Reading an antibody interface on a CI repressor domain protein

The target is a bacteriophage CI repressor N-terminal domain-containing protein from Corynebacterium: MAFPLAPRDAFPDWPDIDPTGLPEAYARAWTLRDNLTRTIERFIANGWASSQSDFANRCGVSHSALSTWLSGSKWPATWLVQRVEYATQAPLWPRQVAAKTDRRPLGGDYDFPPLEHERG

The starting binder is an antibody Fv: VH: QVQLVQSGAEVKKPGASVKVSCKASGYTFTDYDIHWVRQAPGQGLEWMGYILPDNGRTKYAQNFQDRVTMTRDTSISTAYMELSRLRSDDTAVYYCARAIDDDEIDAFEYWGQGTTVTVSS VL: DIVMSQSPSSLSASVGDRVTITCKSSQSIYMRVGGRNNLAWYQQKPGKSPKLLIYWASTRASGVPDRFSGSGSGTDFTLTISSLQPEDFATYYCQQNGDTSTFGQGTKLEIK

The site is largely helical and lies mostly between target Gln52 and Ala87. It offers polar groups at Ser62, His63 and Ser64, positive charges at Lys74 and Arg83, and aromatic surfaces at Trp79 and Tyr86. All structures and binding outcomes here come from computation, and none has been measured.

Binder residues carry H: for the heavy chain or L: for the light chain, and target residues have no prefix. Numbering is sequential along each chain. Each mutant is made from and compared with the template, the best design so far.

Q: H:Asp103 in CDR-H3 hydrogen-bonds through its backbone to Ser62 and rests against Trp79. What does H:D103S do?

A: The mutant is expected to bind about as well, so the template stays. Serine keeps the same contacts, probably because backbone hydrogen bonds ask little of the side chain.

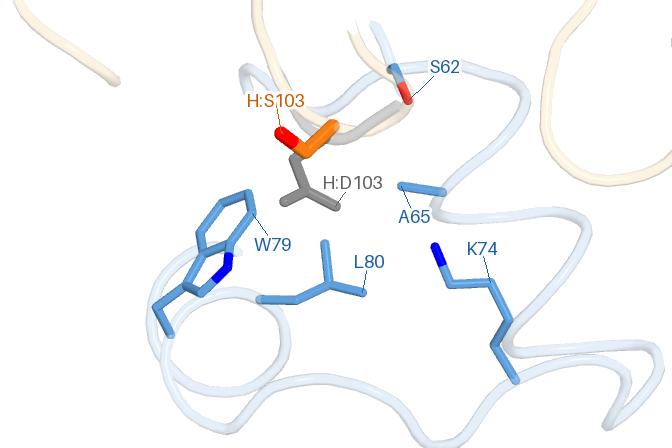
H:D103S near Ser62, Lys74 and Trp79, with the old side chain gray, the new one orange and target residues blue. The close-ups each come from a single predicted structure, whose polar contacts are dashed; some don't hold up in repeat predictions, and the text doesn't count them.

Q: L:Arg32 in CDR-L1 has no lasting contact with the target. How does L:R32F fare?

A: It is expected to be a stronger binder and becomes the template. The phenylalanine only grazes Tyr86. An aromatic ring may suit that neighbour better than a flexible, charged arginine, though so light a contact is thin evidence.

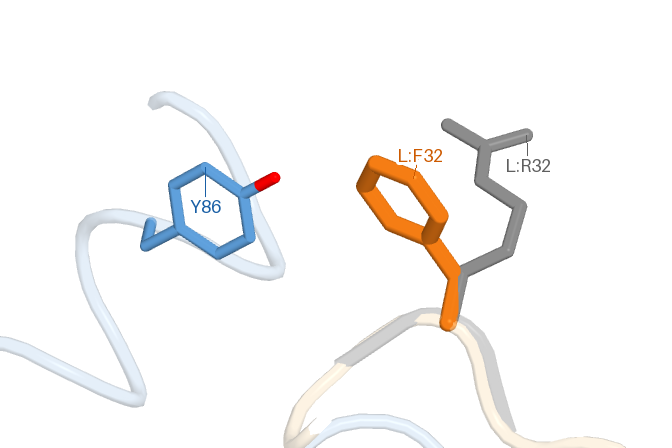
L:R32F beside target Tyr86.

Q: H:Ala99 in CDR-H3 does not consistently touch the target. What follows from H:A99D?

A: This mutant is expected to be a much stronger binder, and the substitution is carried forward. The aspartate makes no regular target contact either, although H:Asp103 now lies against Ala65. The contacts do not explain so large a gain; an effect on the shape of the loop is one possibility.

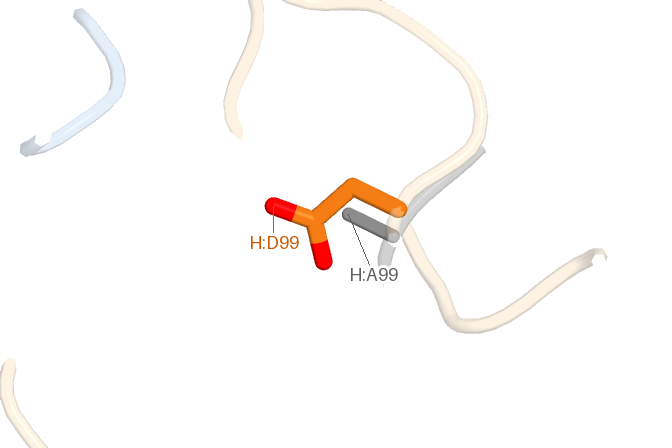
H:A99D, with no target residue near enough to draw.

Q: H:Asp33 in CDR-H1 hydrogen-bonds to His63 and to both the side chain and backbone of Ser64. What happens with H:D33T?

A: A much weaker binder is expected, and the template keeps aspartate. Threonine merely brushes His63 and Ser64. New hydrogen bonds appear elsewhere, but L:Asp99 loses its bond to His63, and CDR-H3 loses packing against Gly60 and Ala65. The carboxylate probably anchors a polar network that a hydroxyl on a shorter side chain cannot hold.

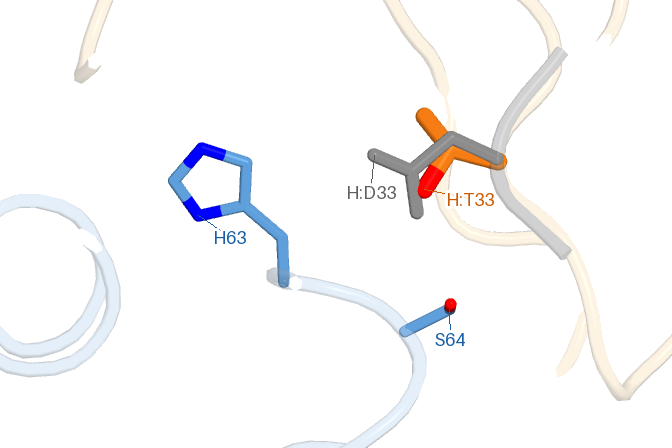
H:D33T with target His63 and Ser64.

Q: L:Gly34 in CDR-L1 makes only glancing contact with Arg83. How does L:G34T compare?

A: The result is expected to be a stronger binder, and it takes over as the template. Threonine packs against Gly60 and Arg83, while H:Ile105 gives up contact with Asn57. The small side chain likely fills space that glycine leaves empty.

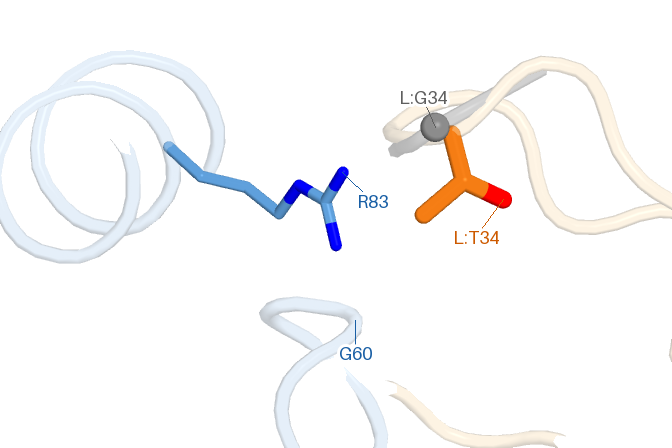
L:G34T alongside target Gly60 and Arg83.

Q: H:Asn55 in CDR-H2 forms a hydrogen bond with Ser67. What is the effect of H:N55F?

A: The mutant is expected to be a weaker binder and is set aside. The ring lies against Leu70 and Ser71, and the light chain gains some packing, but neither this position nor H:Asp54 now bonds to Ser67. The added nonpolar contact apparently does not repay the lost hydrogen bonding.

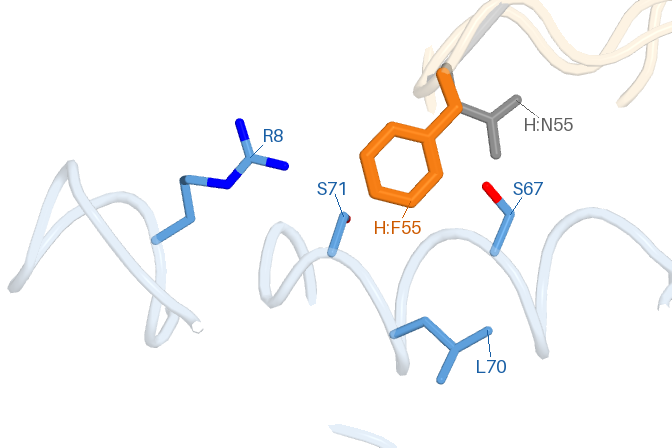
H:N55F among target Arg8, Ser67, Leu70 and Ser71.

Q: H:Asp102 in CDR-H3 forms a salt bridge with Lys74, and its backbone bonds to Ser62. What does H:D102Q change?

A: This one is expected to be a weaker binder, so aspartate stays. Glutamine preserves the backbone bond and meets Lys74 through packing and a hydrogen bond. A neutral amide seems a poorer partner for the lysine than a negative charge.

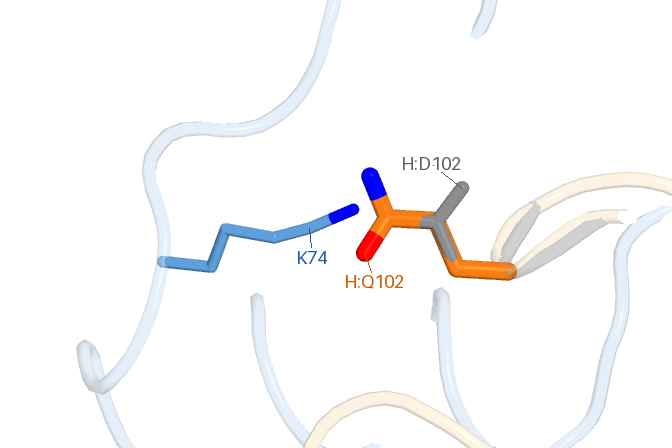
H:D102Q next to target Lys74.

Q: H:Glu104 in CDR-H3 leans on Trp79 and forms a salt bridge with Arg83. How does H:E104D turn out?

A: It is expected to be a comparable binder, and the template is unchanged. Aspartate retains both interactions, although L:Thr34 loses its packing with Gly60. The position appears to tolerate a shorter side chain that keeps the charge.

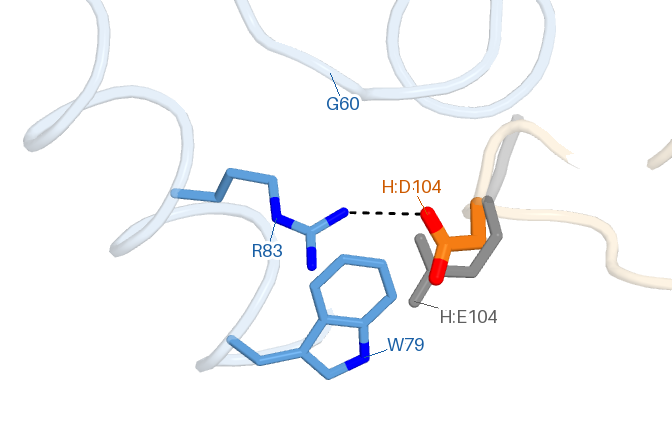
H:E104D with target Gly60, Trp79 and Arg83.

Q: H:Asp106 in CDR-H3 has no regular partner on the target. What comes of H:D106T?

A: Predicted binding is about the same, and the substitution is not adopted. Threonine finds no partner either, which suggests that this charge contributes little to the interface.

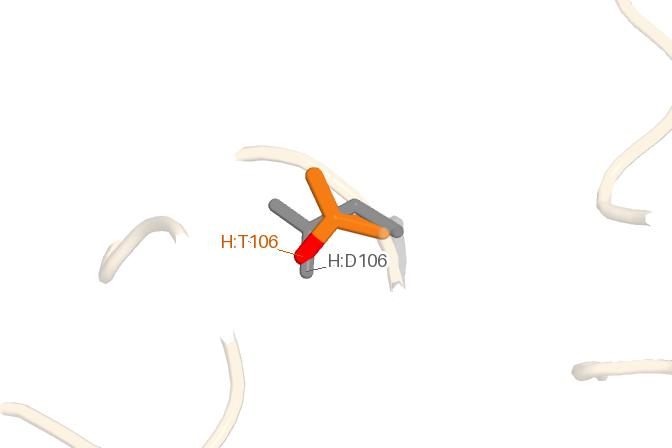
H:D106T, with no target residue within drawing range.

Q: L:Asp99 in CDR-L3 hydrogen-bonds to Ser53, His63 and, through its backbone, Asn57. It also sits near the like charge of target Asp54. What does L:D99T do?

A: The mutant is expected to be a weaker binder, leaving the template in place. Threonine touches Ser53 and hydrogen-bonds to Asp54, but the original hydrogen bonds are gone. Their loss seems to outweigh both the relief of charge repulsion and the contacts gained elsewhere, such as a bond from H:Tyr50 to Ser53.

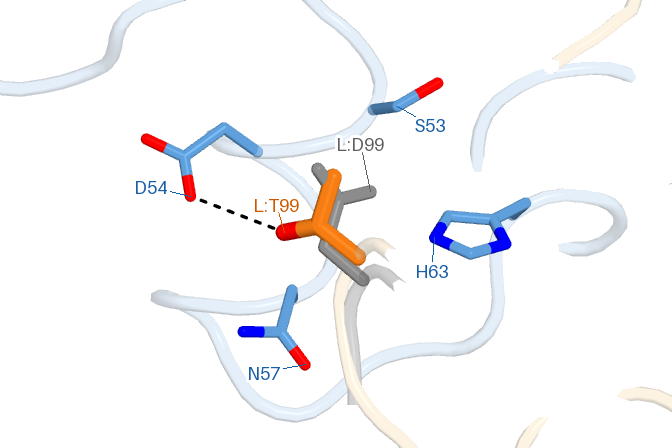
L:D99T among target Ser53, Asp54, Asn57 and His63.

Q: L:Val33 in CDR-L1 sits against Cys59, Arg83 and Ala87. How does L:V33F fare?

A: A weaker binder is expected, and valine is retained. Phenylalanine contacts Tyr86 and Ala87 but leaves Cys59 and Arg83. The ring is probably too bulky for the space that the compact, branched valine occupies.

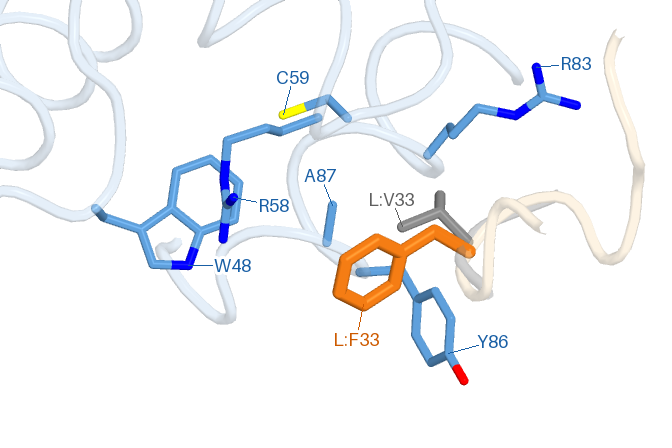
L:V33F with nearby target residues including Cys59, Arg83, Tyr86 and Ala87.

Q: H:Asp31 in CDR-H1 lightly brushes Ser64, Thr68 and Lys74. What happens with H:D31N?

A: The mutant is expected to be a similar binder, so the template stands. Asparagine makes the same faint contacts. Unlike H:Asp102, this aspartate has no salt bridge to Lys74, which may be why its charge is dispensable.

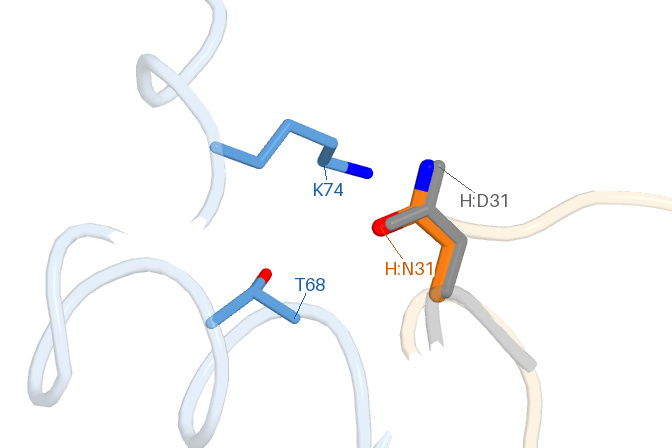
H:D31N near target Thr68 and Lys74.

Q: L:Gly98 in CDR-L3 just reaches Asn57 and His63. What is the effect of L:G98L?

A: It is expected to give a weaker binder and is not kept. Leucine only skims Asn57, and neighbouring L:Asp99 loses its packing against Ser53. The added bulk, or the loss of glycine's backbone freedom, may shift the loop.

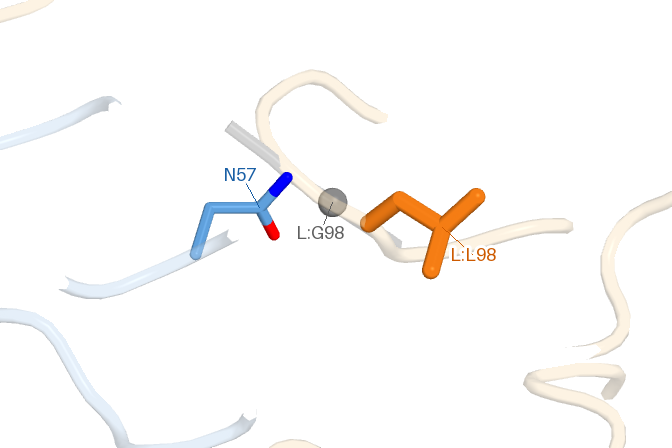
L:G98L beside target Asn57.

Q: H:Asp33 still hydrogen-bonds to His63 and Ser64 in the template. How does H:D33N compare?

A: The mutant is expected to be a much weaker binder, and aspartate remains. It cannot be placed reliably on the target, so its contacts are unknown. Asparagine nearly matches aspartate in shape, but it is neutral and swaps an acceptor oxygen for a donor group. Together with the threonine result, this suggests that the carboxylate itself matters.

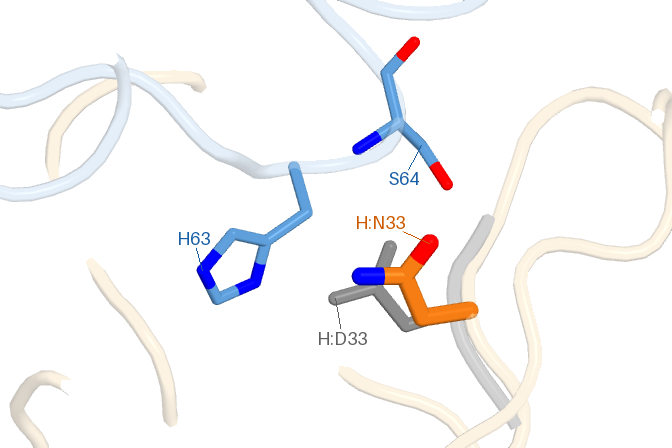
H:D33N laid onto the template's pose, with target His63 and Ser64.

The best design overall carries L:R32F, H:A99D and L:G34T and is expected to be a much stronger binder than the start: VH: QVQLVQSGAEVKKPGASVKVSCKASGYTFTDYDIHWVRQAPGQGLEWMGYILPDNGRTKYAQNFQDRVTMTRDTSISTAYMELSRLRSDDTAVYYCARDIDDDEIDAFEYWGQGTTVTVSS VL: DIVMSQSPSSLSASVGDRVTITCKSSQSIYMFVTGRNNLAWYQQKPGKSPKLLIYWASTRASGVPDRFSGSGSGTDFTLTISSLQPEDFATYYCQQNGDTSTFGQGTKLEIK

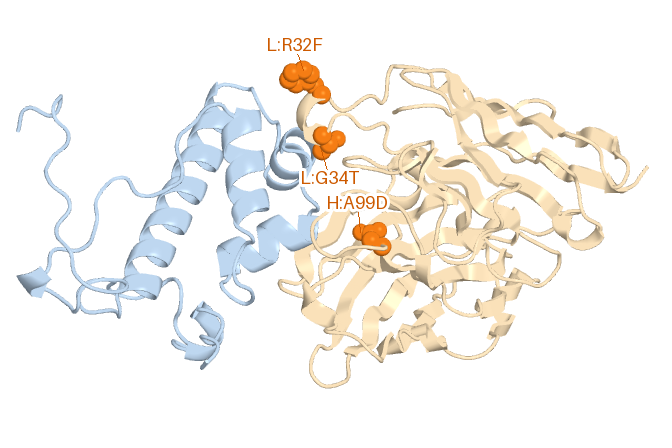
The whole final complex, with the target pale blue, the binder pale orange and the side chains that differ from the start as orange spheres.

The predictions favor a polar core for this confidently modelled interface. H:Asp33 should offer a carboxylate to His63 and Ser64, supported by L:Asp99 at Ser53 and His63 and by a hydrogen-bonding H:Asn55 at Ser67. In CDR-H3, they favor backbone bonds to Ser62 and acidic side chains at H:102 and H:104, facing Lys74 and Arg83, with either acid serving at H:104. Aspartate is strongly preferred to alanine at H:99, for reasons the contacts leave open.

In CDR-L1, the predictions favor packing matched to the available space: an aromatic L:Phe32 against Tyr86, a compact L:Val33 by Cys59, Arg83 and Ala87, and a small L:Thr34 against Gly60 and Arg83. H:31, H:103 and H:106 tolerate the neutral polar residues tried. The changes to avoid are removing the carboxylate at H:33, H:102 or L:99, and placing large hydrophobic side chains at H:55, L:33 or L:98.